# A nanobody against Hyalangium acyl carrier protein

The target is an acyl carrier protein from Hyalangium, possibly a single domain of it.

Target sequence: MHRLEPAPRRGPALDRDELVAWMQDAIREIRLDLSREQVEEEASLVHDLGFDSLALEGLMARVKARFPSVDLTPWYMRAAQHGQDSLATLVDFLLQMDARNPPREGDET

Starting nanobody, numbered sequentially along the chain: QVQLVESGGGLVQAGGSLRLSCAASGSKNEILFEGWYRQAPGKQRELVAAIPPIGSGTYADSVKGRFTISRDNAKNTVYLQMNSLKPGDTAVYYCNLLELRRGEYLSYWGQGTQVTVSS

Every structure and every effect on binding described here is computed, not measured in a laboratory.

## CDR3 and the target's V46, A80 and D85

Do N96S, E104W and Y105D together disrupt association with the target? Yes, predicted association falls below that of the starting design, our first incumbent. Binder N96 and E104 only graze the target, but Y105 lies against target V46, A79, A80 and D85 and hydrogen-bonds to D85. An aspartate there would face another acid, a plausible cause, though the variant has no reliable pose to inspect.

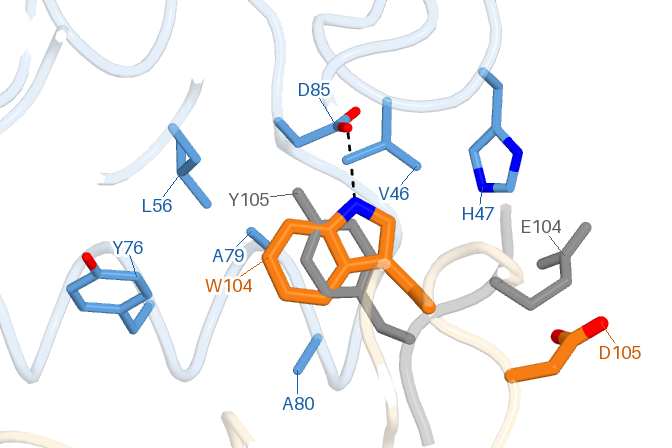
E104W and Y105D near target V46, H47 and D85, with old side chains gray, new ones orange and target residues blue. Dashes in these pictures mark polar contacts in a single prediction; only those that persist from model to model count as bonds in the text.

Consider Y105S alone. Does it raise, lower or preserve binding? It sharply lowers predicted binding, and the binder cannot be placed with confidence. Serine keeps a hydroxyl but lacks the ring, so it probably can neither cover target V46, A79 and A80 nor reach D85.

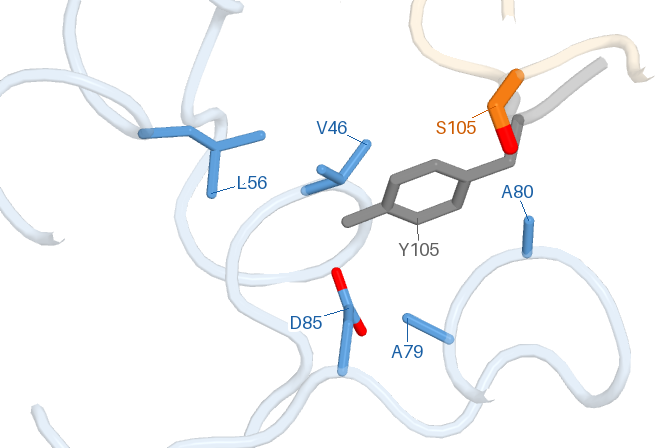
Y105S, laid onto the earlier design's pose, near target V46, A79, A80 and D85.

Relative to the incumbent, is the F33S and E104D design a tighter or looser binder? Neither: predicted affinity is about the same, and the incumbent stays. Binder F33 rests against target Y76, whereas serine merely brushes M77. The pose shifts, bringing binder D104 against target H47 and binder T58 against target T73, which may offset the loss.

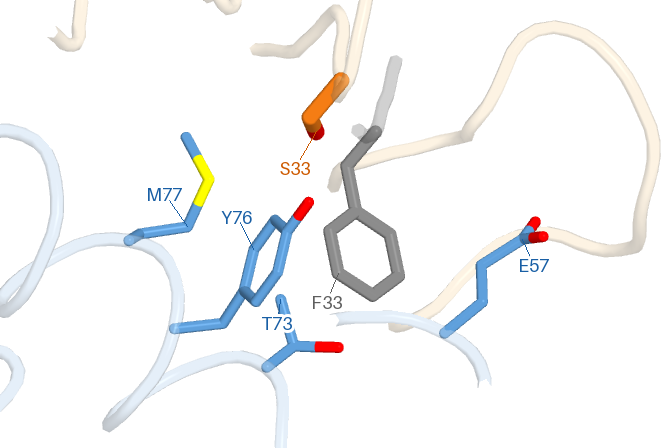
F33S near target T73, Y76 and M77.

Do A50S, E104M and Y105T disrupt association? Yes, severely, in the prediction, and no dependable pose emerges. Binder A50 and E104 have only marginal contact with target T73 and H47, respectively. Losing the tyrosine is the likeliest cause, since threonine, like serine, is too short to replace it.

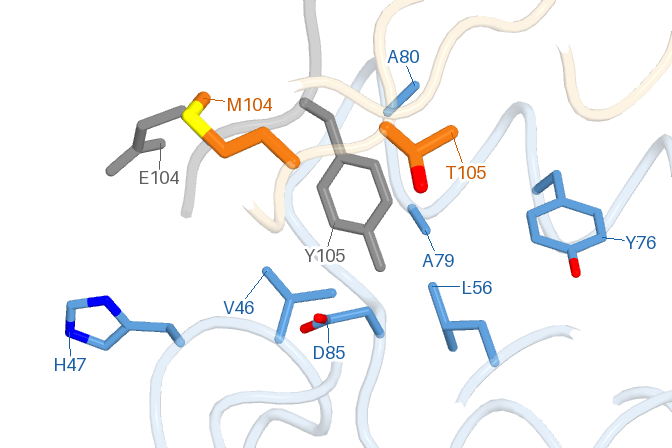
Y105T and E104M near target V46, H47, A80 and D85.

Consider L98R with L100F. Does the pair raise, lower or preserve binding? It greatly lowers predicted binding and leaves the pose uncertain. In the incumbent, binder L98 meets target Y76 and A80, while L100 meets V46 and D52. A charge in the first, largely nonpolar site or a rigid ring in the second could be responsible.

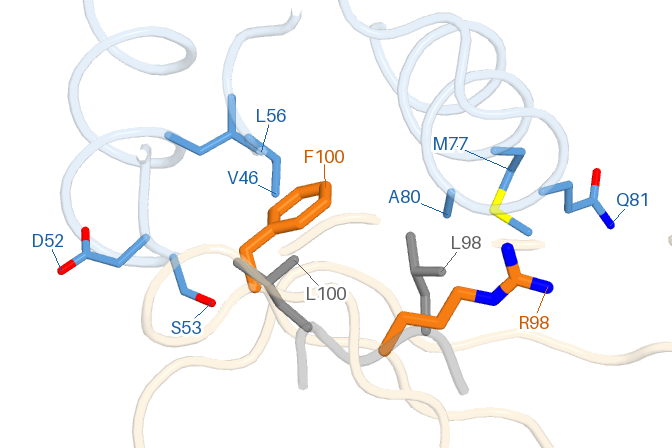
L100F and L98R near target V46, D52, M77 and A80.

## The three loops and the target's helical face

Is the design with E30D and P53L tighter or looser than the incumbent? It is predicted to be tighter and becomes the incumbent. Binder E30 in CDR1 sits near the like charge of target D52, and the shorter aspartate hydrogen-bonds to target S53. In CDR2, P53 has no stable contact, whereas leucine leans on target E57. Binder I54 also gains contact with E57, and binder T58 with target D71. Either substitution could account for the improvement.

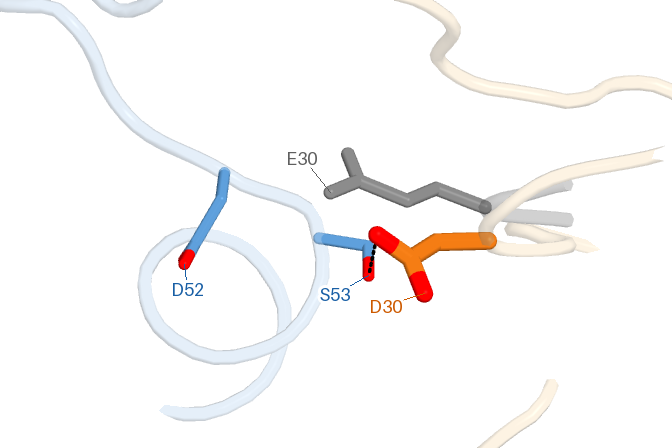
E30D beside target D52 and S53.

Do A50F, L53D and Y105E disrupt association? Yes, predicted association is far weaker, with no trustworthy pose. Binder position 50, at the edge of target T73, becomes much bulkier. The other substitutions put acids where the binder faces target E57 and D85, so repulsion may compound the loss of the tyrosine ring.

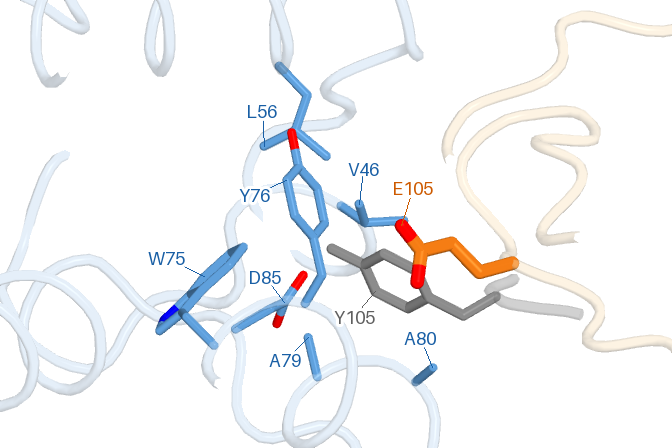
Y105E, laid onto the earlier design's pose, near target V46, A80 and D85.

Consider L98F. Does it raise, lower or preserve binding? It roughly preserves predicted binding and is not kept. The ring retains target A80 but exchanges Y76 for Q81. Elsewhere, binder P52 gains target Y76 and binder F33 gains A80, while binder L32 loses target S53 and L56. The larger residue seems to redistribute contact without improving it.

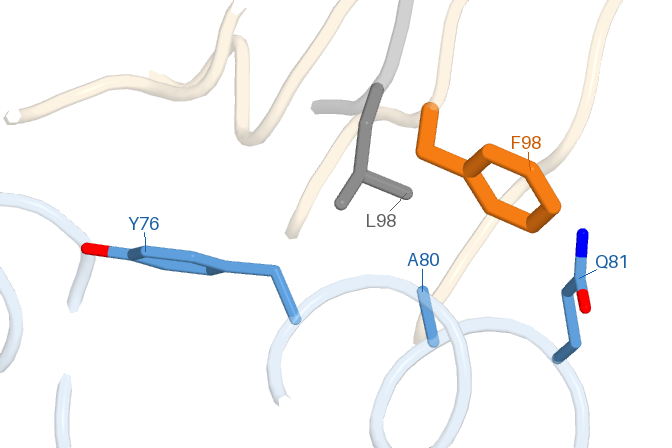
L98F near target Y76, A80 and Q81.

Is the F33L design a tighter or looser binder? Tighter, by prediction, and it takes over as incumbent. The phenylalanine spans target T73, Y76 and M77, while leucine keeps only T73. Binder L47 also leaves T73, and binder G103 loses its backbone hydrogen bond to target H47. These losses do not explain the gain.

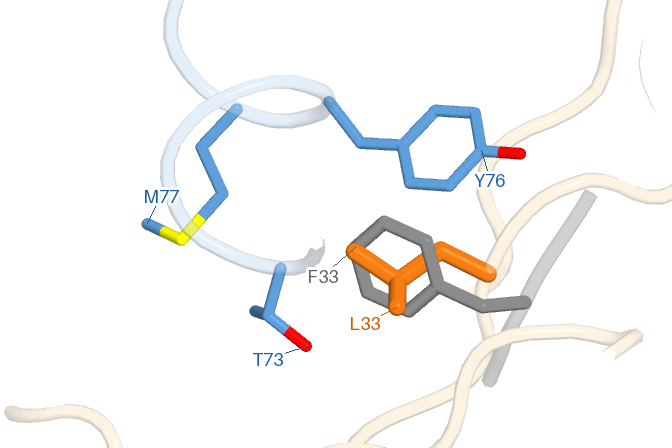
F33L near target T73, Y76 and M77.

Do I54G and G103K disrupt association? No, they promote it in the model, and both pass into a new incumbent. Binder I54 presses against target E57 and A61, while glycine only skims that surface. Binder P52 now reaches target L72 and binder L53 reaches target S53, suggesting that CDR2 settles more closely. In CDR3, K103 firms up a faint contact with target V46 and restores the backbone hydrogen bond to H47. The two effects cannot be separated here.

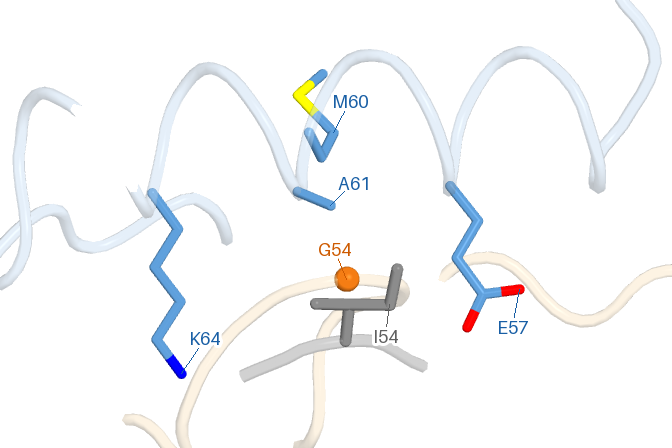
I54G near target E57, M60, A61 and K64.

## CDR2 and CDR3 on either side of the target's Y76

Consider L32V with P52T. Does the pair raise, lower or preserve binding? It lowers predicted binding. Valine keeps target L56 and Y76 but loses S53, and threonine gives up the proline's contacts with target L72 and Y76. The hydrogen bonds from the binder's L53 backbone to target Y76 and from binder S56 to target K64 also disappear. Proline's rigid ring may help hold CDR2 in shape.

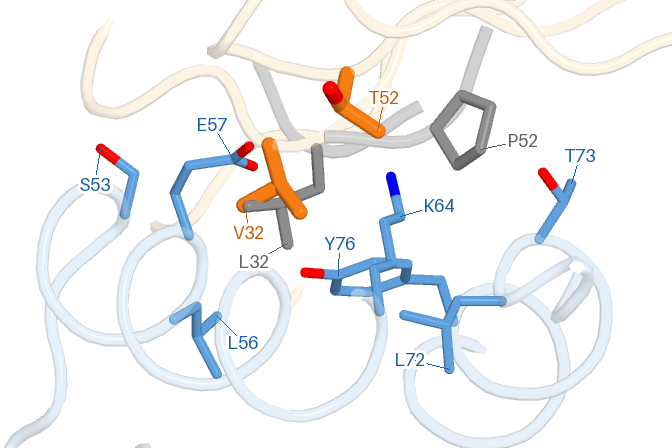
L32V and P52T near target S53, L56, L72 and Y76.

Is the design with E104R, Y105W and S107E tighter or looser? It is predicted to be much looser. Binder position 104 still only grazes target V46. Tryptophan keeps the tyrosine's partners and adds target L56, W75 and Y76, while binder E107 gains a hydrogen bond to target Q81. However, CDR2 loses its contact with target L72 and its hydrogen bonds to Y76 and K64, which may outweigh those local gains.

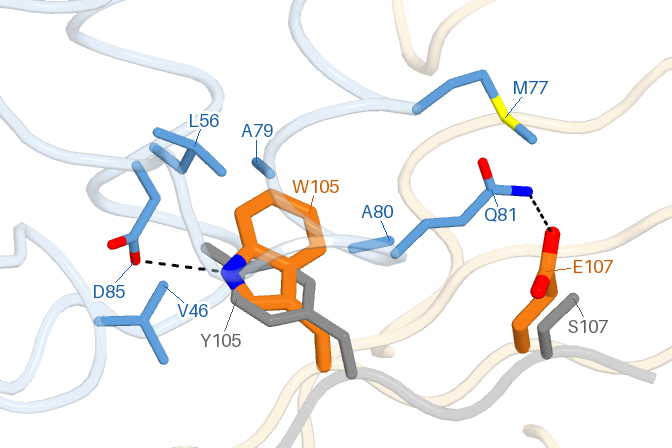
Y105W and S107E near target V46, L56, Q81 and D85.

Do L33D, G54D and L98I disrupt association? Yes, the predicted loss is large. Binder D33 hydrogen-bonds to target T73, binder D54 forms a salt bridge with target K64, and binder I98 trades target A80 for M77. Meanwhile, binder P52 leaves target L72 and Y76, and binder L53 leaves target S53. The new polar bonds may not repay the lost packing and the cost of stripping water from charged groups.

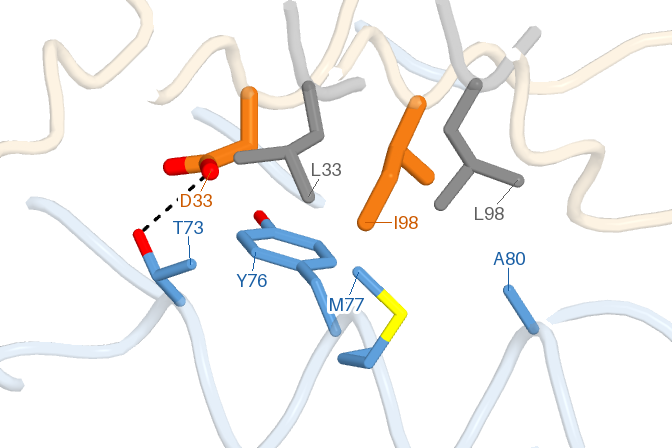
L98I and L33D near target T73, Y76, M77 and A80.

Consider Y105W alone. Does it raise, lower or preserve binding? It lowers predicted binding steeply. Tryptophan again covers more of the target and still hydrogen-bonds to D85, but the pose shifts. Binder P52 loses target L72 and Y76, and binder L53 loses target S53. A larger ring apparently fits here only by unseating CDR2.

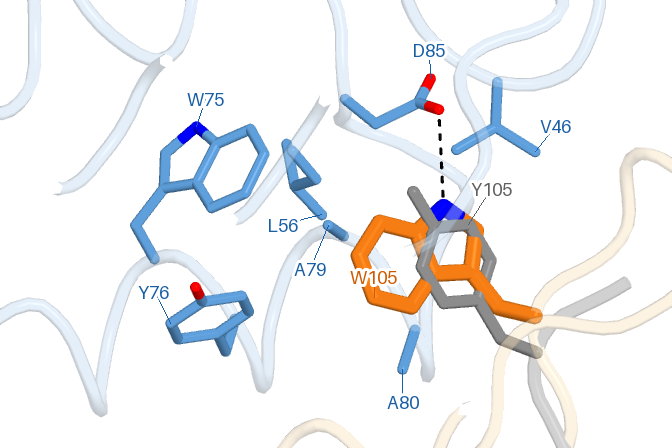
Y105W near target V46, L56, W75, Y76 and D85.

Is the design with P52T, L53G and G54L tighter or looser? Much looser, according to the prediction. Binder T52 finds no lasting partner, and G53 loses target S53 and the backbone hydrogen bond to Y76. Binder L54 meets target E57, but the bond from binder S56 to target K64 is gone. Moving the leucine one place along does not seem to replace what the original loop provides.

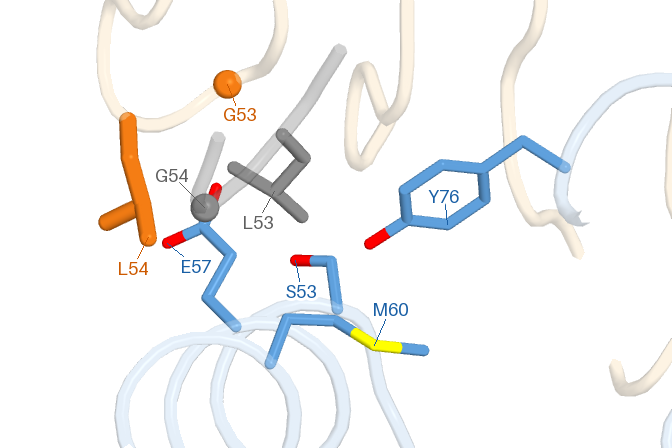
L53G and G54L near target S53, E57, M60 and Y76.

Do S56G, T58P and E104I disrupt association? Yes, predicted association weakens. Binder S56 hydrogen-bonds to target K64, and binder T58 to target D71 and T73. Glycine and proline have no hydroxyl and lose these bonds, although proline still touches D71. Position 104 has little contact to lose, so the CDR2 substitutions are the likelier cause.

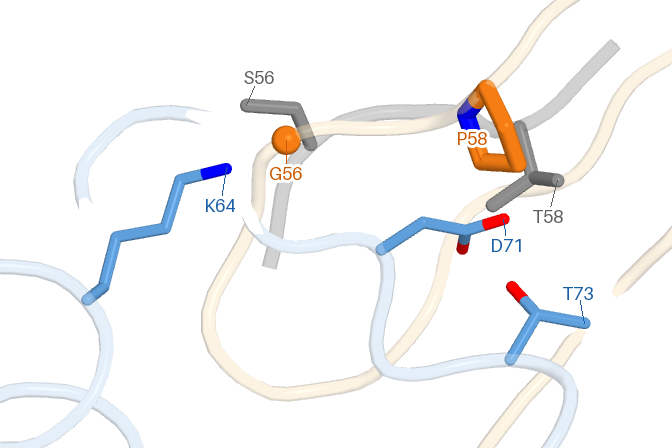
T58P and S56G near target K64, D71 and T73.

Consider G54L alone. Does it raise, lower or preserve binding? It lowers predicted binding by a wide margin. Leucine gains contact with target E57 and a backbone hydrogen bond to K64, yet binder P52 loses target L72 and Y76, and binder L53 loses target S53. The design containing G54D loses the same contacts, suggesting that a side chain here props the loop away from the target.

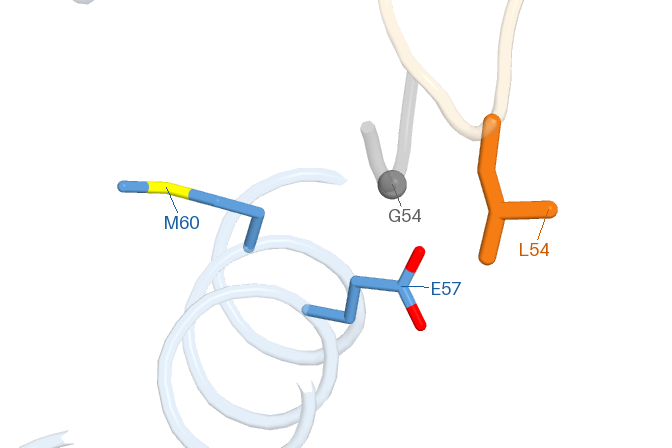
G54L near target E57 and M60.

Is the design with L32V, L100I and K103R tighter or looser? It is predicted to be tighter and replaces the incumbent. Binder V32 keeps only target Y76, which binder L33 now touches too, and I100 retains target V46 and D52. Binder R103 leaves V46, lies against target G50 and hydrogen-bonds to the backbone of target H47 and D48. Arginine's guanidinium group suits backbone carbonyls, though no design isolates its contribution. L32V also appears in an earlier losing design, so its own effect is unresolved.

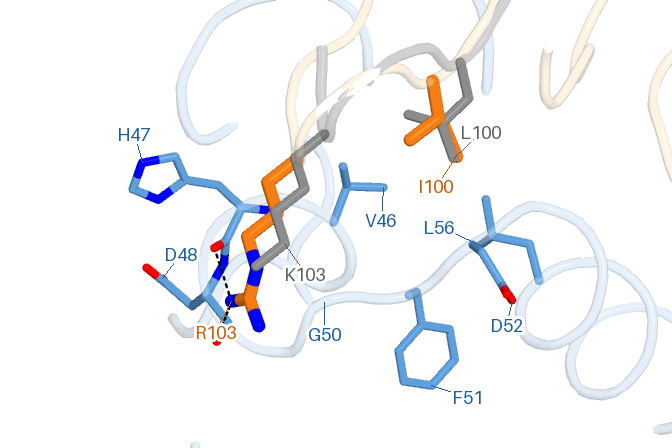
L100I and K103R near target V46, H47, D48, G50 and D52.

## What the target asks of a binder

This last design is the best overall, with a confidently modelled interface and predicted binding far better than at the start. It carries E30D, L32V, F33L, P53L, I54G, L100I and G103R.

Final sequence: QVQLVESGGGLVQAGGSLRLSCAASGSKNDIVLEGWYRQAPGKQRELVAAIPLGGSGTYADSVKGRFTISRDNAKNTVYLQMNSLKPGDTAVYYCNLLEIRRREYLSYWGQGTQVTVSS

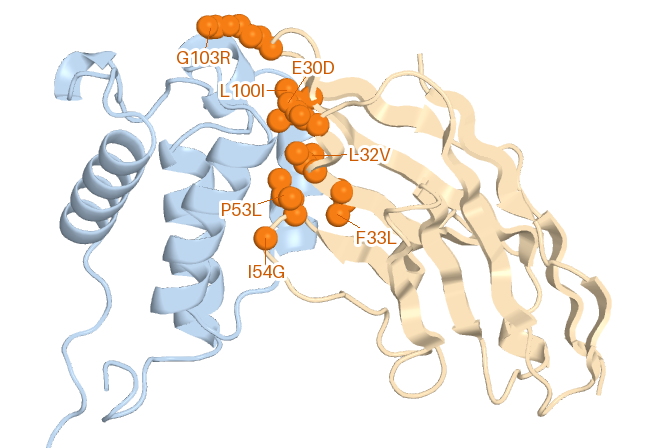
The whole final complex, with the target pale blue, the binder pale orange and side chains that differ from the start shown as orange spheres.

The predictions favor tyrosine at binder position 105, covering target V46, A79 and A80 and hydrogen-bonding to D85. Every design that replaces it fares worse, and serine and tryptophan each do so alone. Around target Y76, they favor medium-sized nonpolar residues at binder positions 32, 33 and 98, with framework Y37 against target M77 and an aliphatic residue at binder position 100 against target V46 and D52.

In CDR2, the favored arrangement is proline at 52 against target L72 and Y76, leucine at 53 against target S53 and E57, and glycine at 54. Polar contacts complete the interface: binder D30 to target S53, binder S56 to target K64, binder T58 to target D71 and T73, and binder R103 to the backbone of target H47 and D48. Several of these preferences rest on substitutions made together and are correspondingly less certain.

The predictions argue against bulk at binder position 54, acids facing target E57 or D85, and any added contact that comes at the price of pulling CDR2 away from the target.